# Reading a nanobody interface, swap by swap

The target comes from a putative copper/potassium-transporting ATPase of Cytophagales and may be a single domain of it: MKTHTFEHTNIKCAACEEKIQGAFAQEARIDSFQVDLQHADRPLTVQTGDNMTTEEVSNLIYKAGYEAKPAKKGLFKKLFNK

The starting binder is a nanobody: QVKLEESGGGSVQAGGSLRLSCAASGHSFSNKIMGWFRQVPGKEREGVARIYTGVGVTWYADSVRDRFTISQDNAKNTVYLQMNSLKLEDTAIYYCTLGNFKLRPGEEPERVWGQGTQVTVSS

The predicted pose of the binder on its target:
């Protein structure tokens, strides 16, 4: 199982989350997801099988009408402010 | 702990039909994603069909679309896979799965797998 993290999204409301849920339900490689609507950046995590890339997840988000910025990886992530 | 009870597998001639059942116990049946994956020995598991029990949204692999139908009986915590017009390439072990799809705050990802049931299609 692979976790994809998007630190910034424009998924702003419950209705937006339901659209994303509907789009993700169409992709069998997606196991689960969570959007934090209470955080100003509306971060999103998505759990998938190992055969799905973060770019493919990003493409599904875009097709649903939304945008998500993948989390930066490596050393500087530890210094990233919440 | 959630347990899955699978049934309905077996052998059938090409063109025939089978109905798989998967009953879930020990959980609320709402707000889950259930369905089947299948695996041919030596190959990766592939998704076959799934249903989001909260809203009834379904998904099917292209290879089974229009031949297989997934449905739910929420009173029995059971999903069904009706497999029509079966082909030789549908031969596989079919695994029922259940998972939480939209995670609530503090909820961890979960996926439960059945033991698998053999489906064999012969000419």
């Amino acid at each position: 199982m692979k976790t994809h993290t998007f630190e910034h999204t424009n998924i702003k409301c419950a209705a937006c989350e339901e659209k994303i849920q509907g789009a993700f339900a169409q992709e069998a490689r997606i196991d689960s997801f969570q959007v934090d609507l209470q955080h100003a950046d509306r971060p999103l995590t998505v759990q998938t099988g190992d055969n799905m890339t973060t770019e493919e997840v990003s493409n599904l988000i875009y097709k649903a009408g939304y945008e998500a910025k993948p989390a930066k990886k490596g050393l500087f992530k530890k210094l990233f402010n919440k | 702990q959630v347990k899955l009870e699978e049934s309905g597998g077996g052998s059938v001639q090409a063109g025939g039909s089978l109905r798989l059942s998967c009953a879930a116990s020990g959980h609320s049946f709402s707000n889950k994603i259930m369905g089947w994956f299948r695996q041919v020995p030596g190959k990766e598991r592939e998704g076959v069909a799934r249903i989001y029990t909260g809203v009834g949204v379904t998904w099917y692999a292209d290879s089974v679309r229009d031949r297989f139908t997934i449905s739910q009986d929420n009173a029995k915590n059971t999903v069904y896979l009706q497999m029509n017009s079966l082909k030789l390439e549908d031969t596989a072990i079919y695994y029922c799965t259940l998972g939480n799809f939209k995670l609530r705050p503090g909820e961890e990802p979960e996926r439960v797998w059945g033991q698998g049931t053999q489906v064999t299609v012969s000419s």

The target site pairs a helical face, around Glu17 to Gln26, with a strand running from Asp31 to Gln34; a loop including Glu27, Ala28 and Ile30 joins them. Numbering is sequential along each chain, not an antibody scheme, and residues are the binder's unless marked as the target's. All structures and binding changes here are computed, not measured. Each mutant is compared with the current lead, initially the starting nanobody.

## Mutant 1

What happens with phenylalanine in place of Arg50 and alanine for Val57 in CDR2, plus leucine for Phe101 and phenylalanine for Leu103 in CDR3? The mutant ranks far worse, with no reliable binding geometry. Arg50 had hydrogen-bonded to the target's loop backbone, which a phenyl ring cannot do. Phe101's contacts across the target's helix and strand are also at stake.

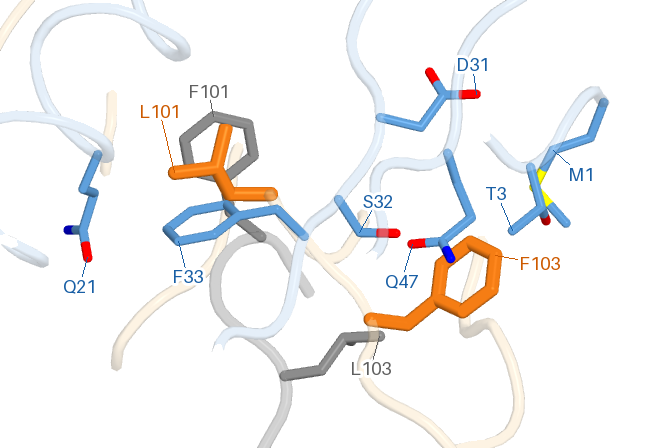
Leu101 and Phe103 overlaid on the earlier pose near target Gln21, Ser32 and Phe33, with old side chains gray, new ones orange and target residues blue. Here and below, any dashes link polar atoms that lie close in one sampled model; only those that persist from model to model count as bonds in the text.

## Mutant 2

How about leucine in place of Ile33 in CDR1, with lysine for Gly54 and leucine for Val55 in CDR2? These swaps are expected to enhance affinity and become the current lead. Positions 54 and 55 had no lasting target contact. Now Lys54 hydrogen-bonds to target Gln21, while Leu55 rests against target Glu18 and Gln21. Longer side chains plausibly bring the helix within reach.

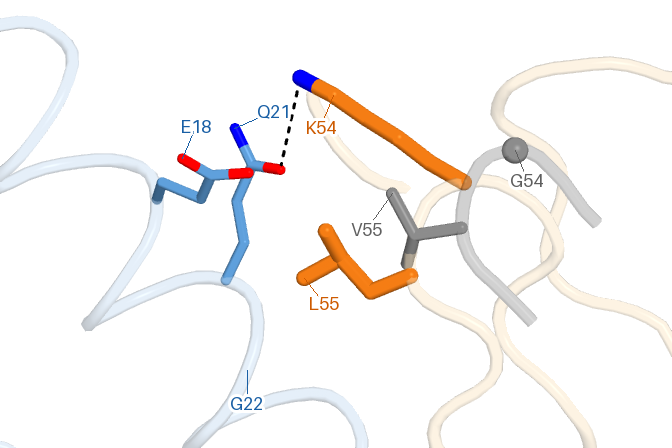
Leu55 and Lys54 beside target Glu18, Gln21 and Gly22.

## Mutant 3

What if CDR3 takes isoleucine in place of Lys102, tryptophan for Leu103 and leucine for Pro109? Predicted affinity falls sharply. Position 102 forfeits its salt bridge to target Glu17, position 103 leaves target Ser32, and position 109 leaves target Gln47. Leu55 also slips off the helix, suggesting a wider disturbance.

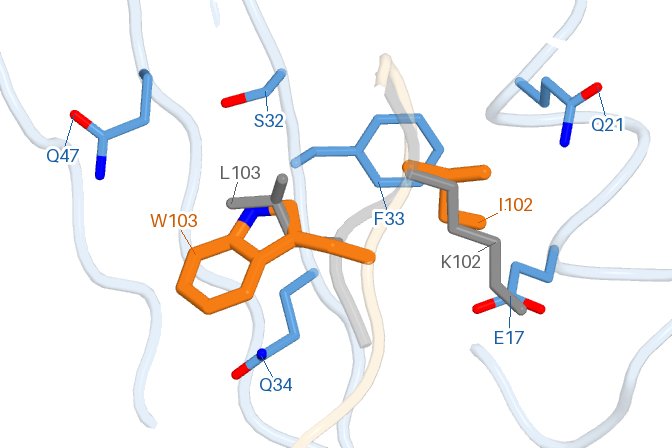
Trp103 and Ile102 near target Glu17, Phe33 and Gln34.

## Mutant 4

Suppose isoleucine stands in place of Leu33, valine for Leu55, glycine for CDR3's Asn100 and histidine for Lys102? This ranks much worse, and its placement is uncertain. Valine may no longer reach the helix, and mostly neutral histidine is a poor salt-bridge partner for target Glu17.

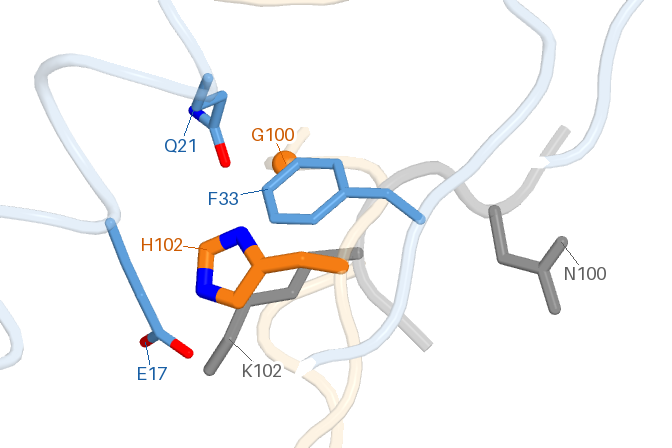
His102 and Gly100 with target Glu17, Gln21 and Phe33.

## Mutant 5

What comes of arginine in place of Leu55, with tryptophan for Phe101, phenylalanine for Leu103 and methionine for Arg111 in CDR3? A large loss of affinity is predicted, without a dependable pose. Bulkier rings may crowd the target strand, and methionine cannot keep Arg111's salt bridge to target Asp31.

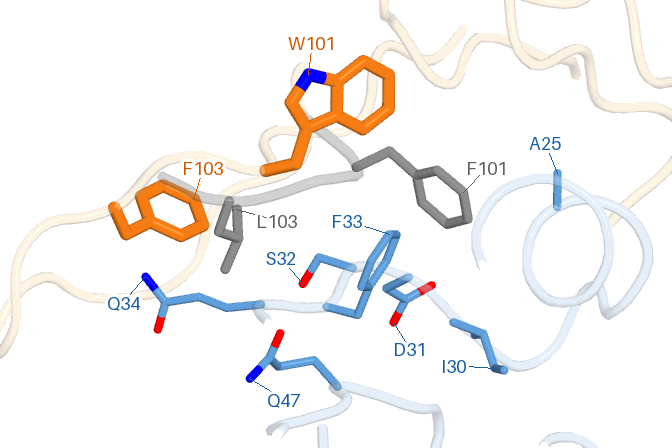
Trp101 and Phe103 overlaid on the earlier pose near target Asp31, Ser32 and Phe33.

## Mutant 6

And serine in place of Gly99, valine for Lys102, arginine for Pro105 and lysine for Arg111, all in CDR3? The mutant ranks better, and all four carry forward. Val102 gives up the salt bridge to target Glu17 but nestles against target Gln21 and Phe33. Arg105 hydrogen-bonds to target Gln38, Lys111 still pairs with target Asp31, and Lys54 gains a salt bridge to target Glu18. No single swap can claim the gain.

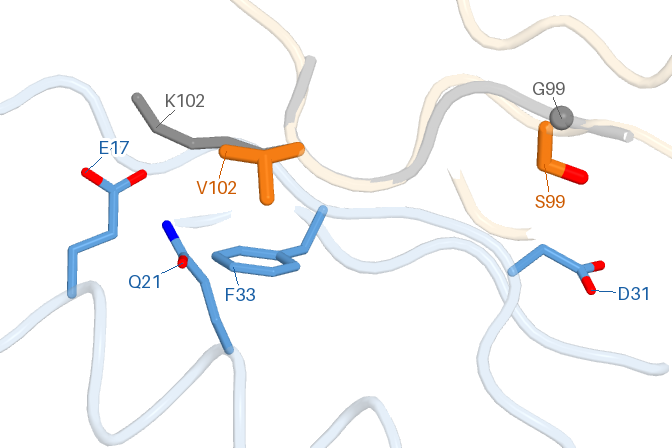
Val102 and Ser99 near target Gln21, Asp31 and Phe33.

## Mutant 7

Where do isoleucine in place of Leu55, arginine for Ser99, aspartate for Asn100 and proline for Leu103 take us? They are expected to reduce affinity greatly. Leu103's backbone had hydrogen-bonded to that of target Phe33; proline, lacking an amide hydrogen, loses the bond. Ile55 merely grazes target Gly22.

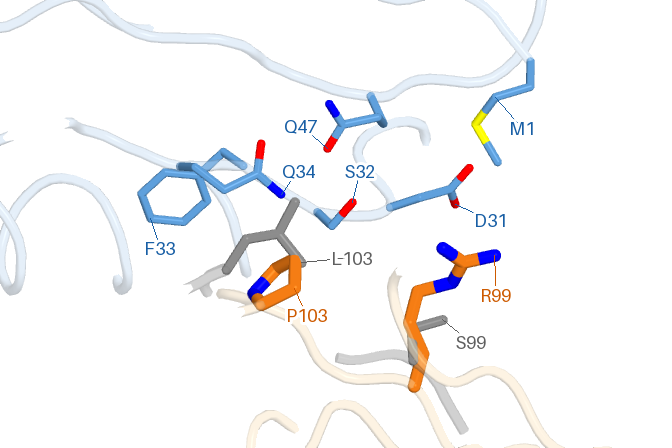
Pro103 and Arg99 beside target Asp31 to Gln34.

## Mutant 8

What about tryptophan in place of CDR2's Tyr52, with tyrosine for Phe101 and aspartate for Gly106 in CDR3? The ranking is far worse. Tyr101 gains hydrogen bonds to the helix backbone but leaves target Asp31 and Ser32. Positions 52 and 54 lose their hydrogen bonds to target Gln21, and Leu55 disengages, perhaps displaced by the larger rings.

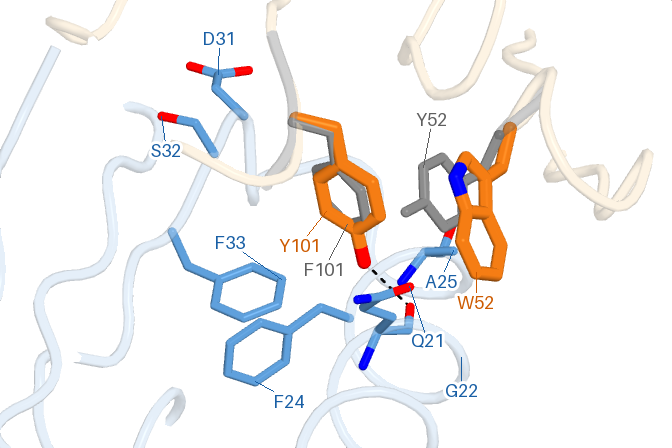
Tyr101 and Trp52 near target Gln21, Phe24 and Ala25.

## Mutant 9

How does the binder fare with glycine in place of Lys54, glycine for Ser99, serine for Val102 and arginine for Lys111? It ranks worse. Ser102 adds hydrogen bonds to target Glu17 and Gln21, and Arg111 keeps the salt bridge. The likelier cost is Gly54, which has no side chain to hold target Glu18 and Gln21.

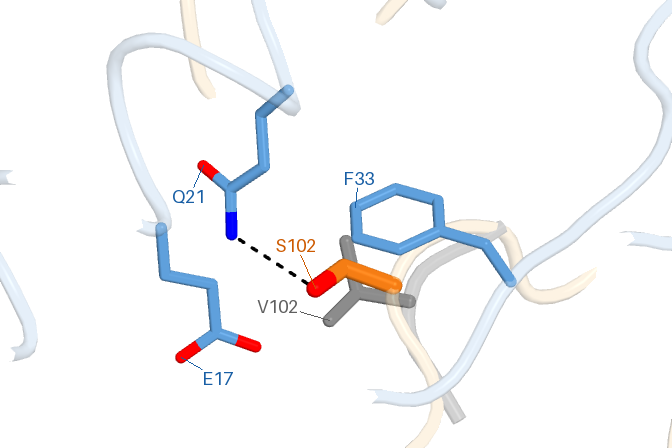
Ser102 with target Glu17, Gln21 and Phe33.

## Mutant 10

What follows from serine in place of Arg50, lysine for Tyr52, phenylalanine for Ser99 and threonine for Asn100? Modelled affinity drops steeply, and no trustworthy complex emerges. Serine is probably too short to replace Arg50's bonds to the target backbone, and lysine lacks the ring that covered target Gln21 and Ala25.

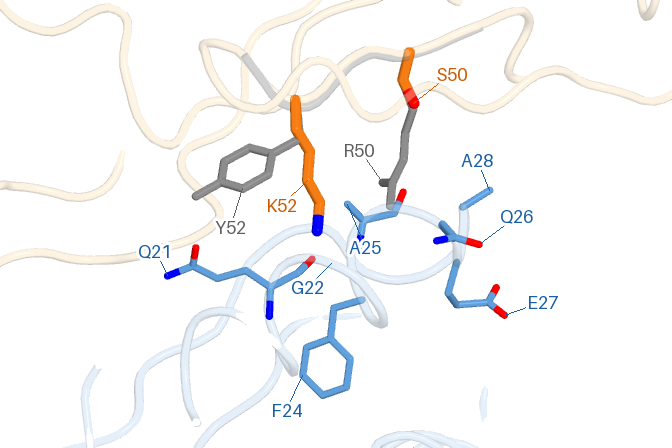
Ser50 and Lys52 overlaid on the earlier pose near target Gln21, Ala25 and Glu27.

## Mutant 11

What of proline in place of Leu33, glutamate for CDR2's Trp59, aspartate for Val102 and tyrosine for Leu103? This ranks far worse. The binder moves to a different surface, around target Asn59, Tyr62 and Lys69. Trp59 and Val102 had offered nonpolar contact, and acids may be unwelcome at the already acidic original site.

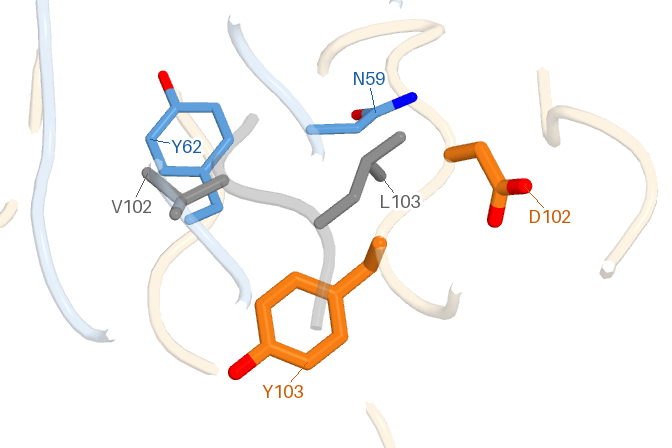
Tyr103 and Asp102 near target Asn59 and Tyr62, with the old binder overlaid on the new pose.

## Mutant 12

What do phenylalanine in place of Leu33 and valine for Leu55 do? They are expected to reduce affinity substantially. Position 33 trades target Asp31 for target Ala25, Val55 loses the helix, and Lys54 loses both its partners. Either the added bulk or the shorter reach could unsettle CDR2.

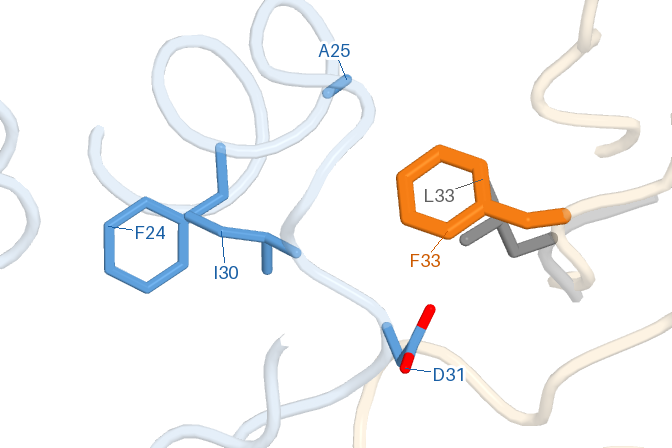
Phe33 near target Phe24, Ala25 and Asp31.

## Mutant 13

Now, isoleucine in place of Leu33, asparagine for Arg50, glutamine for Tyr52 and serine for Asn100? The result ranks much worse. Asn50 only brushes target Ala28, without arginine's backbone hydrogen bonds, and Gln52 lets go of target Gln21. Polarity apparently cannot substitute for reach and shape.

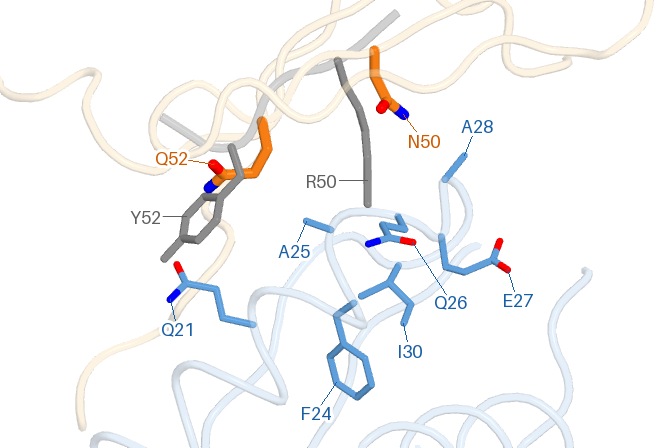
Asn50 and Gln52 near target Gln21, Ala25 and Ala28.

## Mutant 14

What results from tryptophan in place of Val57, tyrosine for Phe101, tryptophan for Leu103 and lysine for CDR3's Arg104? Predicted affinity declines heavily, and the pose is unresolved. Val57 lay against target Ala25 and Gln26, while Phe101 and Leu103 hugged the strand. Enlarging all three may overfill the interface.

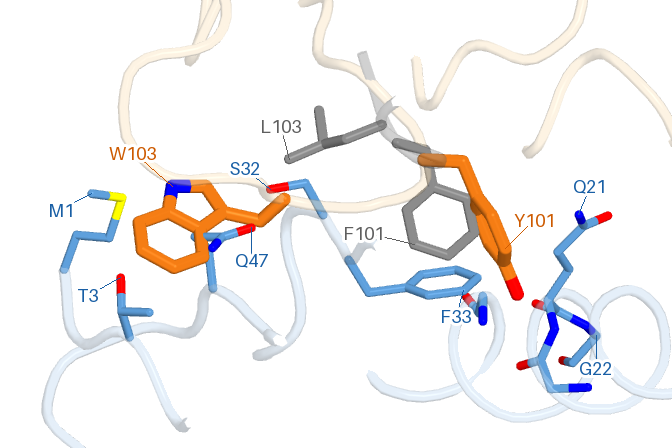
Trp103 and Tyr101 overlaid on the earlier pose near target Gln21, Ser32 and Phe33.

## Mutant 15

How do tyrosine in place of Arg50, leucine for Arg105 and threonine for Pro109 compare? They rank far worse, with no credible docking. A lone hydroxyl is unlikely to replace arginine's spread of bonds to the target backbone, and leucine cannot hydrogen-bond to target Gln38.

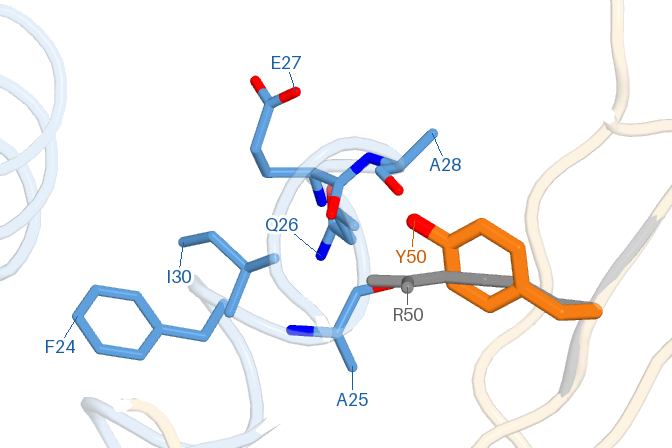
Tyr50 overlaid on the earlier pose near target Phe24 to Ala28.

## Mutant 16

What changes with lysine in place of Arg50, leucine for Phe101 and leucine for Arg105? The swaps are expected to reduce affinity. Lys50 still bonds to the target loop, but no longer to target Phe24 or Ala25. Leu101 keeps its backbone bond yet loses target Phe24, Asp31 and Ser32, suggesting it underfills the space. Leu105 gives up the bond to target Gln38.

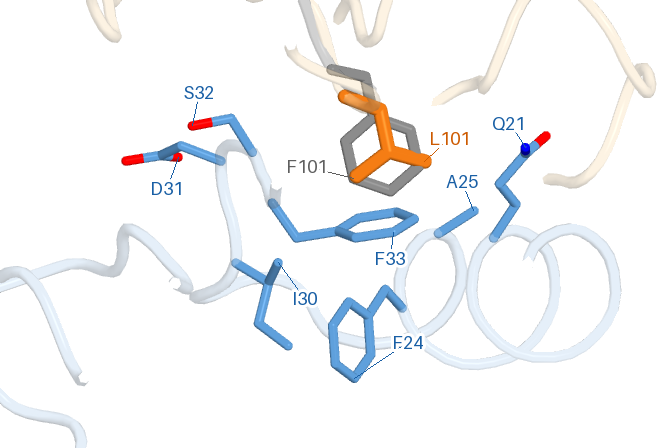
Leu101 among target Gln21, Phe24, Ala25 and Phe33.

## Mutant 17

What happens with isoleucine in place of Phe29 in CDR1 and tyrosine for Glu110 in CDR3? This ranks better and becomes the current lead. Neither position holds the target before or after, and Tyr52's hydrogen bond to target Gln21 disappears. The contacts do not explain the gain.

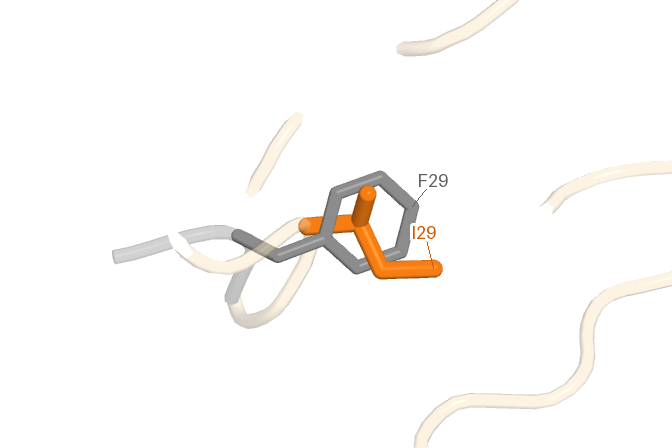
Ile29, with no target residue close enough to draw.

## Mutant 18

And serine in place of Val57 with tryptophan for Phe101? Affinity is expected to fall greatly. Ser57 hydrogen-bonds to target Gly22's backbone and Trp101 to target Gln21. However, position 101 loses side-chain contact with target Phe33, position 57 leaves target Ala25, and Lys54's hydrogen bond breaks. The new polar bonds seem not to repay the altered fit.

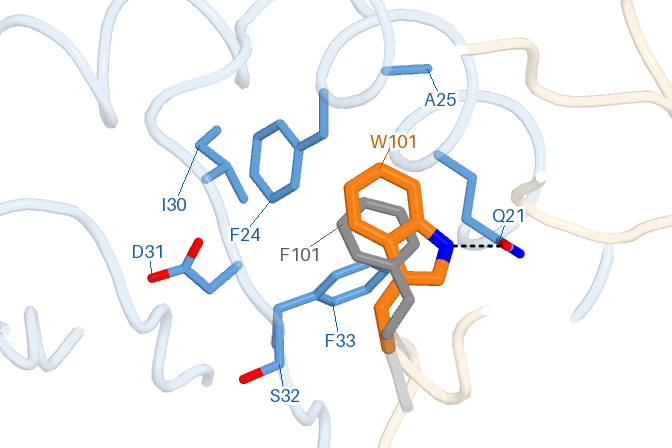
Trp101 among target Gln21, Phe24, Ile30 and Phe33.

## What this target wants

The overall best, mutant 17, includes the swaps of mutants 2 and 6 and ranks far better than the start: QVKLEESGGGSVQAGGSLRLSCAASGHSISNKLMGWFRQVPGKEREGVARIYTKLGVTWYADSVRDRFTISQDNAKNTVYLQMNSLKLEDTAIYYCTLSNFVLRRGEEPYKVWGQGTQVTVSS

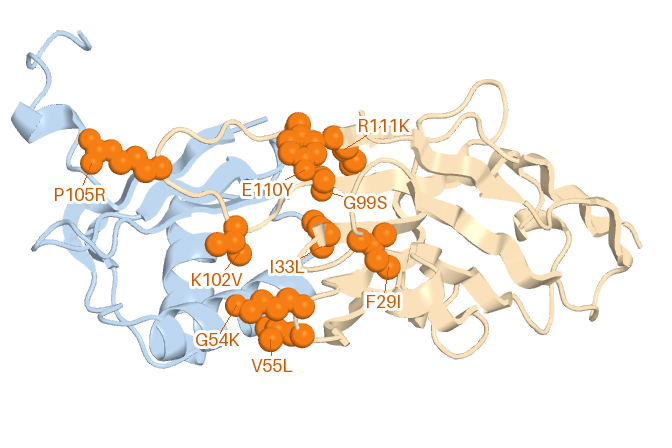
The final complex, target pale blue and binder pale orange, with side chains changed from the start as orange spheres.

Along the target strand, the predictions favor Phe101 and Leu103, both backbone-bonded to target Phe33, with compact Val102 between them. Arg104 bonds to target Gln34 and forms a salt bridge with target Glu17.

On the helix and loop, they favor a long hydrogen-bond donor, Arg50, reaching the target backbone; a positive Lys54 for target Glu18 and Gln21; and close-fitting Tyr52, Leu55, Val57 and Trp59.

They disfavor replacing Arg50, resizing Phe101, putting proline or aromatic rings at 103, shortening 54 or 55, and adding acids at the interface. Since swaps always came in groups, these preferences are inferences about each position.